Student: An isoleucine on the nucleoside diphosphate kinase regulator from Bradyrhizobium sits ringed by side chains of our minibinder.

The target is: MSKINRKSKAEIVLPPITVMENEARRLNTLASSSAMLFPRVAHFLAQEMERASLVADDSDLRGVVRMGSQVRYCDDKTGEVRDVVLVYPHEADIALKRVSVLTPVGAALIGLSVGQAIEFQTPGHNKRSLTVLGVSN

The starting binder is: SEELSDETVIKILNLLLQILYVIEINPKASAKLDPTKKKQIIKIAKELEIIDWFTEEGIEKAKKFFKKLKLSEKDVIVLVEEVAKN

A model of the two together, with the target as the first chain:
């Protein structure tokens, strides 16, 4: 009998995230207004904003993913490293890797610090994991 | 048979993401769509929601989806024009 292998240890544990107060207000408004076409991502984004540690708008968030950040992350399932810019939906551009916060990856990234990983579930029942490798604000 | 190029797929995706967001946040645009178009838009949005469209894998999935729907850049431009009238 293995003493250290338990199924309960594989449960998803969400990392702490940090978000500026003004961005959290905008992101909550975005989530609440996006439930018709994007209900699952909107729900996920709302959950992330609910649990976030909020800081004053003039806080130094060096190394924290916020709106407009250039983010380098690893997709932990594939090992692929990607560079994106996290943007609001109207600013999205697929060719320029401007990725909307109203997407699974975008909602997962917001508020993470360099070195943090997040496990989350996408529509289609597969678990995903991303690790933030770098943030440039 | 014509294959959709990655460039064309990216153009279609950018247009769709813009128009879907406009429909989502603009009650007048949403309310004036006929029920058949609204159903089609919801179906497209549901598929786009789950795929990482900014990745090579996502672009390939989008290509297959657009072929299945027989959705062209022209079809999406017509949809953009309909939404803009509202």
């Amino acid at each position: 009998m293995s003493k250290i292998n338990r199924k309960s240890k594989a449960e998803i544990v969400l990392p702490p995230i940090t978000v500026m107060e003004n961005e959290a207000r905008r992101l909550n408004t975005l989530a609440s207004s996006s439930a018709m076409l994007f209900p699952r991502v909107a729900h996920f984004l709302a959950q992330e904003m609910e649990r976030a540690s909020l800081v004053a708008d003039d806080s130094d968030l060096r190394g924290v993913v916020r709106m407009g950040s250039q983010v380098r992350y690893c997709d932990d399932k594939t090992g692929e490293v990607r560079d994106v810019v996290l943007v609001y939906p109207h600013e999205a551009d697929i060719a320029l890797k401007r990725v909307s916060v109203l997407t699974p990856v975008g909602a997962a990234l917001i508020g993470l610090s360099v070195g943090q990983a997040i496990e989350f579930q996408t529509p289609g029942h597969n678990k995903r994991s991303l690790t933030v490798l770098g943030v440039s604000n | 048979s014509e294959e959709l190029s990655d460039e064309t797929v990216i153009k279609i995706l950018n247009l769709l993401l813009q128009i879907l967001y406009v429909i989502e946040i603009n009650p007048k645009a949403s309310a004036k769509l006929d029920p058949t178009k609204k159903k089609q838009i919801i179906k497209i949005a549901k598929e786009l929601e789950i795929i990482d469209w900014f990745t090579e894998e996502g672009i390939e999935k989008a290509k297959k989806f657009f072929k299945k729907l027989k959705l062209s850049e022209k079809d999406v431009i017509v949809l953009v024009e309909e939404v803009a009238k509202n």

What surrounds that isoleucine?

Tutor: That is target I94, which meets the binder's first helix and a loop. Target L37, F38 and R40 form another patch, facing helices 1 and 3. All structures and binding changes here are computed, not measured.

Student: Take binder mutations E24I and K46D. In helix 1, E24 hydrogen-bonds to the backbone of target A35, M36 and L37. In helix 3, K46 grazes target R40.

Tutor: The pair is predicted to strengthen binding and becomes the template, the design that later mutants build on. I24 lies against target S33, S34 and F38, while D46 brushes L37 and R40. Nonpolar packing or a better charge match with R40 may outweigh the lost hydrogen bonds.

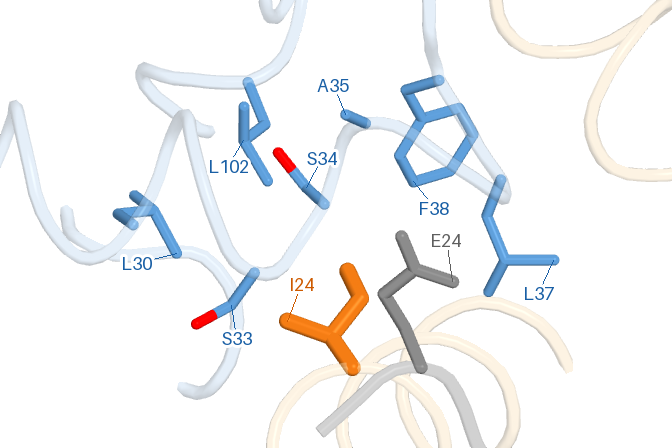
E24I is shown with the old side chain gray, the new one orange, and target residues including S33, S34 and F38 blue. Throughout, dashed lines are the polar contacts of just the one model drawn; the discussion ignores those that don't recur across predictions.

Student: What about I50T, where the binder's loop touches target P123?

Tutor: Predicted affinity falls sharply. The binder has no reliable placement, so a need for a larger nonpolar side chain is only an inference.

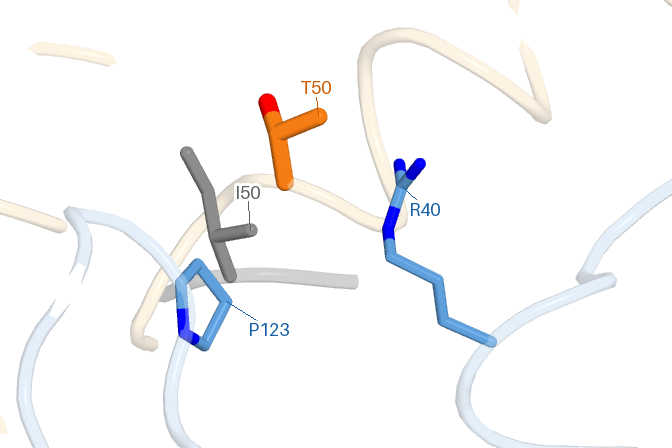
I50T is shown beside target R40 and P123.

Student: Binder E49, in helix 3, forms a salt bridge with target R40 and hydrogen-bonds to the backbone of R40 and V41. What does E49D do?

Tutor: It brings a large predicted loss, with no trustworthy pose. Aspartate keeps the charge but is one carbon shorter, which suggests that reach matters.

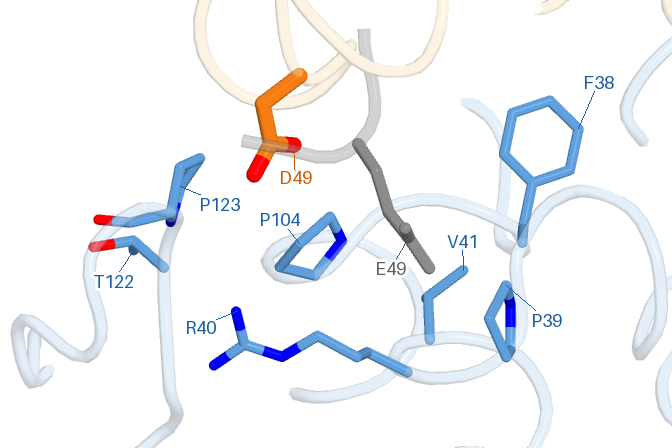
E49D appears with target F38, R40 and V41.

Student: And E49Y with I10V, which trims a helix 1 contact with target I94?

Tutor: That mutant scores far below the template and cannot be placed confidently. Losing the carboxylate is a plausible cause, though I10V may contribute.

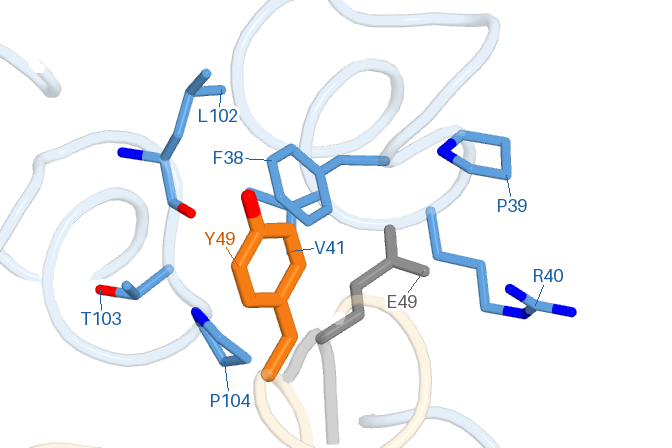
E49Y is laid onto the earlier pose near target F38, R40 and V41.

Student: Binder L20, in helix 1, rests on target L37 and F38. How does L20F fare?

Tutor: It is predicted to be helpful and joins the template. F20 keeps both partners, perhaps covering them more fully with its ring. Binder K38 and I42 now reach target M36, and D46 gains a backbone hydrogen bond with target R40.

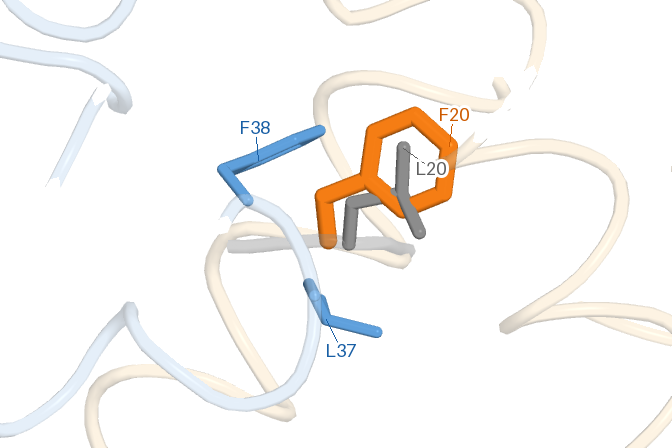
L20F faces target L37 and F38.

Student: Consider L48F with F54I. L48, in helix 3, has no steady partner, while loop residue F54 sits against target V84, V99 and V105.

Tutor: Together they are predicted to weaken binding. F48 only skims target F38, and of those valines I54 retains just V99. Isoleucine probably cannot span that hydrophobic surface.

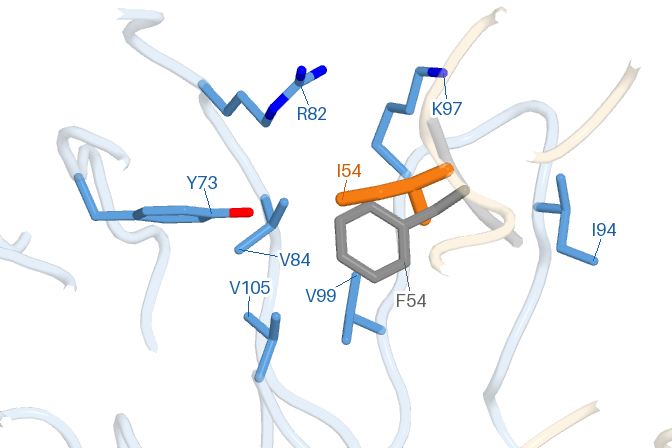
F54I is drawn among target V84, V99 and V105.

Student: Suppose F54I comes instead with L17Q, where helix 1 leans on target I94?

Tutor: This is also a predicted loss. Q17 makes only glancing contacts, and I54 again misses target V84 and V105. Reduced packing at either position could be responsible.

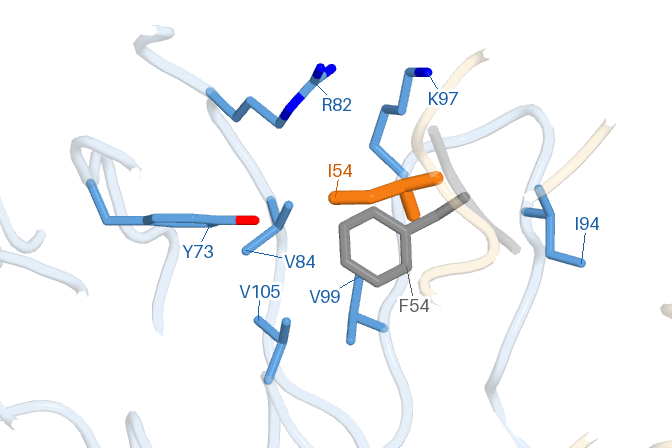
F54I is shown with target R82, V84, V99 and V105.

Student: What about L17N with I50L? In the template, L17 touches target I94 and I50 now touches target H125.

Tutor: Predicted affinity rises, and both mutations enter the template. N17 hydrogen-bonds to the backbone of target P89, while L50 contacts target R40, T122 and H125. The new bond, a better-fitting leucine or both could explain the gain.

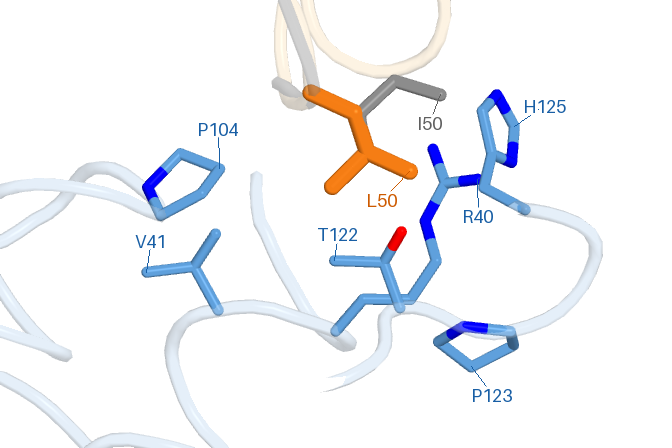
I50L appears beside target R40, T122 and H125.

Student: Next are W53F, at a loop contact with target I94, and K68R, at a helix 4 position with no steady partner.

Tutor: They are predicted to be harmless, scoring about level, and the template stays unchanged. F53 still meets I94 and R68 finds no lasting contact, so a smaller aromatic ring seems adequate at 53.

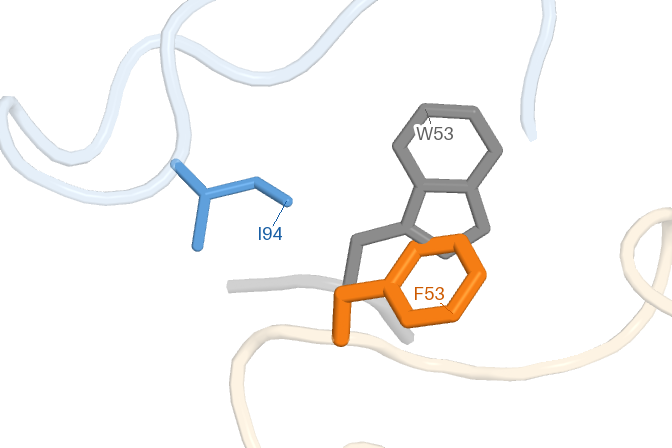
W53F is shown against target I94.

Student: And F20K with W53I, replacing the rings on target L37, F38 and I94?

Tutor: The predicted loss is large, and no dependable pose emerges. Placing lysine's charge on a hydrophobic patch is probably costly, but removing the ring at 53 may matter too.

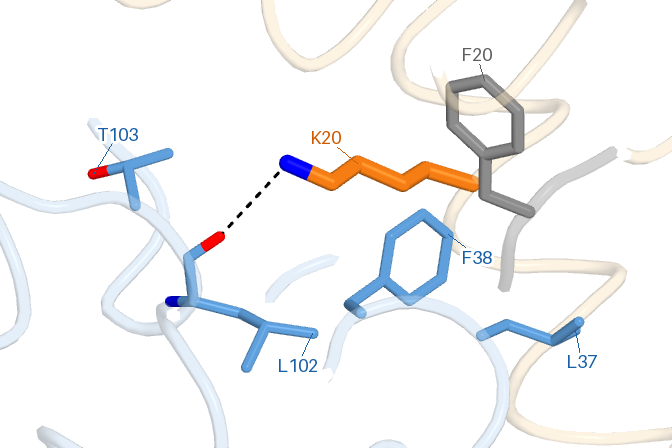
F20K is drawn near target L37, F38 and L102.

Student: How do L48F and F54I fare on this template? L48 still lacks a partner, and F54 touches target Y73 and R82 as well as the valines.

Tutor: Here they score far below it. F48 reaches target F38, but I54 holds only V99 and loses the backbone hydrogen bond with target K97. The added ring apparently cannot compensate for the one removed.

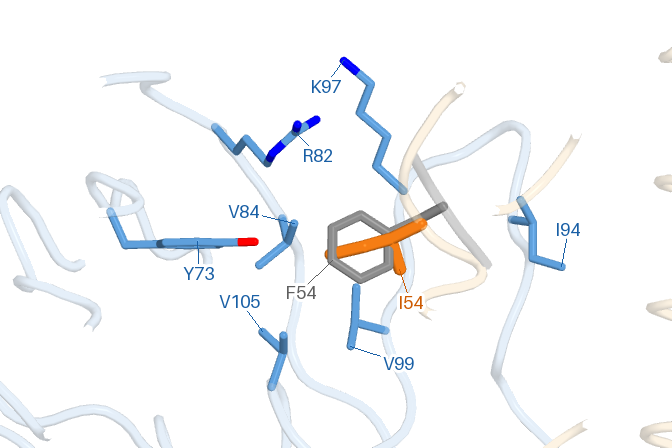
F54I appears among target Y73, R82, V84, K97 and V99.

Student: What if L48F accompanies L50T, changing the leucine against target R40, T122 and H125?

Tutor: That is predicted to be very harmful. T50 trades those partners for target P123, and F48 hardly reaches F38. Both mutations have appeared in other predicted losses, so either may contribute.

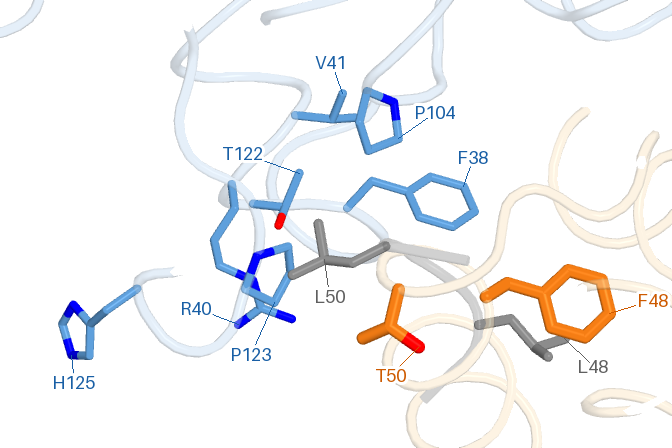
L50T and L48F are shown with target F38, R40, P123 and H125.

Student: Binder N14, in helix 1, hydrogen-bonds to the backbone of target I94. What about N14T plus E49R, at the salt bridge with target R40?

Tutor: Predicted affinity falls steeply, leaving the pose uncertain. Arginine would likely repel R40 and cannot accept hydrogen bonds as glutamate does, although the share due to N14T is unknown.

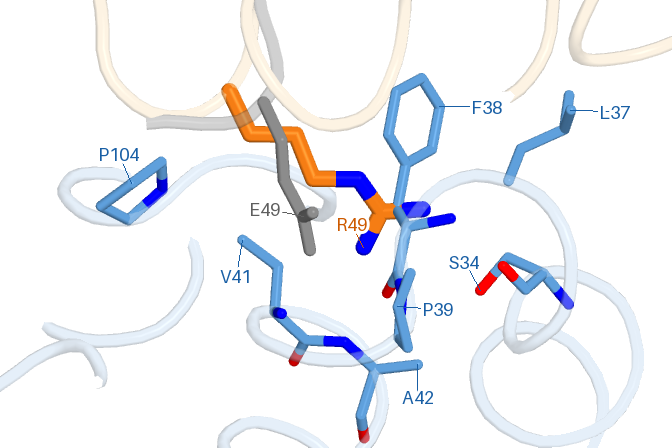
E49R is overlaid on the earlier pose near target F38, P39 and V41.

Student: Consider I24L with I41V. I24 contacts target S33, S34, L37 and F38, while I41, in helix 3, grazes L37.

Tutor: The mutant scores below the template. L24 keeps only S34 and L37, and binder V41 has no steady contact. Isoleucine's branching may fit better at 24, but that effect is not isolated.

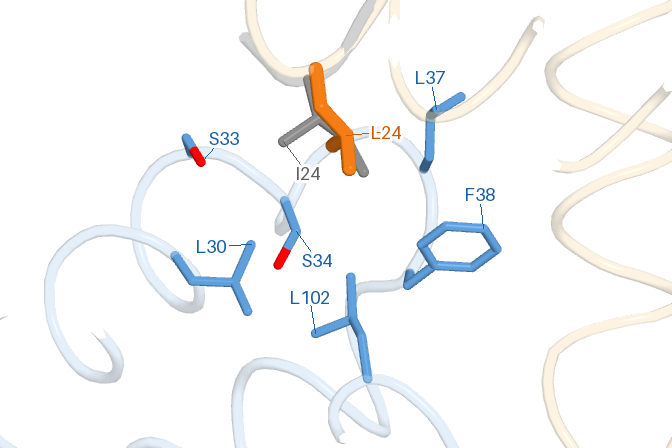
I24L sits beside target S33, S34, L37 and F38.

Student: And Y21N with A45E? Y21, in helix 1, touches target H90, and A45, in helix 3, lies against target L37 and F38.

Tutor: They are predicted to weaken binding greatly. N21 gains a hydrogen bond to the backbone of target P89, but the binder shifts and E49 loses its bonds to the target backbone. A larger, charged residue at 45 may crowd the hydrophobic patch.

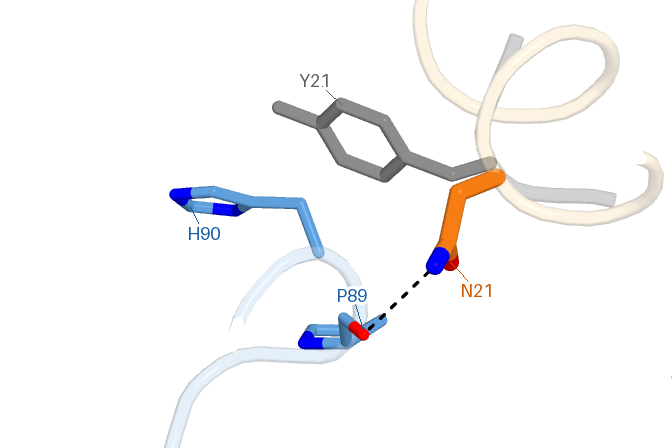
Y21N is drawn with target P89 and H90.

Student: What about E49D with D52G? E49 pairs with target R40, and loop residue D52 with target R128.

Tutor: The result is a large predicted loss. D49 keeps its bonds to R40 but no longer reaches target V41, and G52 cannot form the R128 salt bridge. Shorter reach and lost charge may both count.

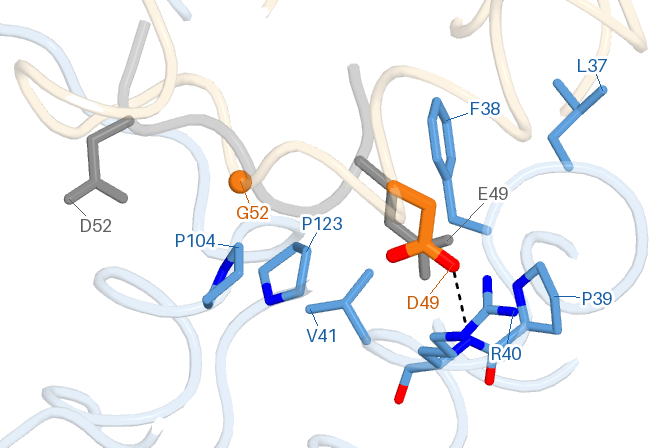
E49D and D52G appear with target R40, V41 and P123.

Student: Suppose L50T, beside target R40, T122 and H125, is combined with W53F, on target I94?

Tutor: The combination is predicted to be harmful. F53 keeps I94, whereas T50 again contacts only target P123. Since W53F looked tolerable earlier, threonine is the likelier cause.

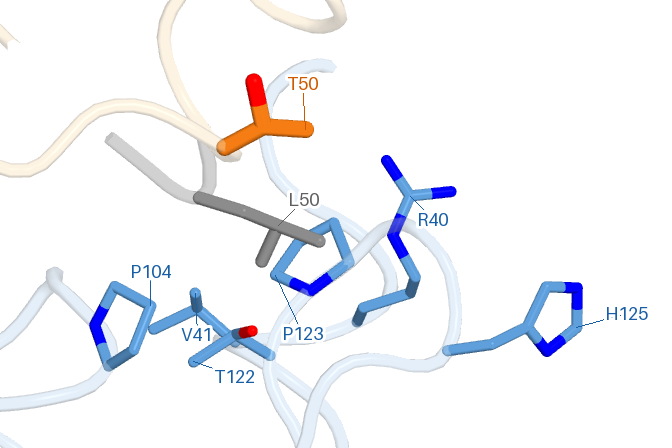
L50T is shown near target R40, T122, P123 and H125.

Student: And E49L with F54W, changing the glutamate at target R40 and the ring among the target valines?

Tutor: Predicted affinity falls a long way. W54 retains the valines and hydrogen-bonds to target Y73. L49 touches target F38, V41 and P104 but loses glutamate's polar bonds. That probably drives the loss, though tryptophan is never tested alone.

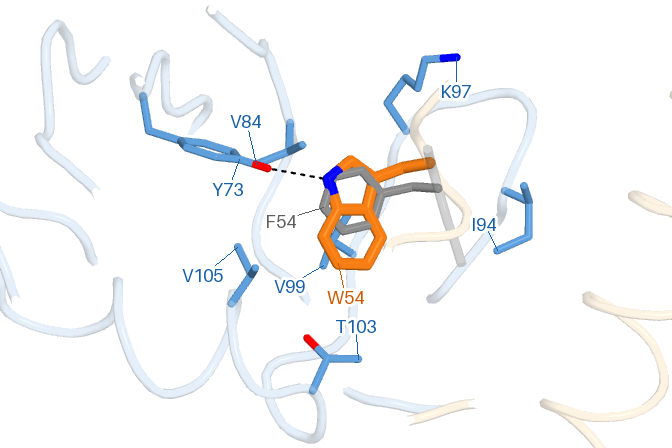
F54W is drawn among target Y73, V84, V99 and V105.

Student: Which design comes out best overall?

Tutor: The template carrying L17N, L20F, E24I, K46D and I50L. Its modelled interface is confident, and it scores far above the start.

Its sequence is: SEELSDETVIKILNLLNQIFYVIIINPKASAKLDPTKKKQIIKIADELELIDWFTEEGIEKAKKFFKKLKLSEKDVIVLVEEVAKN

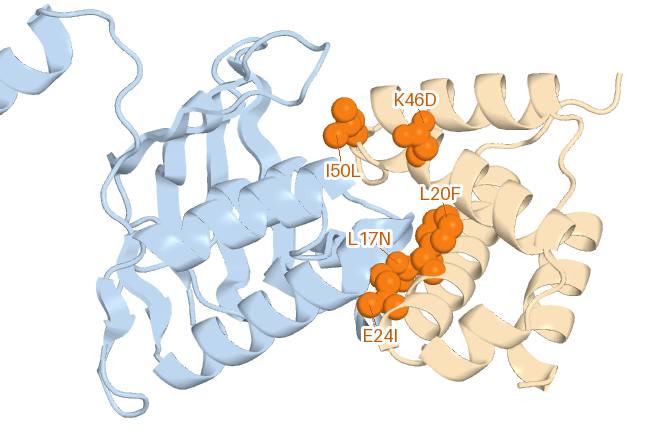
The whole final complex shows the target in pale blue, the binder in pale orange, and side chains that differ from the start as orange spheres.

Student: So what does this target want from a binder?

Tutor: The predictions favor glutamate at binder position 49, long enough to reach target R40 and the V41 backbone. They favor nonpolar cover for target L37 and F38 from binder F20, I24 and a small A45. In the binder's loop, they prefer leucine at 50, an aromatic ring at 53 against target I94, and phenylalanine at 54 across the target valines. Binder N17, D46 and D52 add polar links to target P89, R40 and R128, though their separate contributions are unresolved.

The clearest things to avoid are replacing E49 and putting threonine at 50. Paired mutations also argue against isoleucine at 54 and charged side chains at 20 or 45.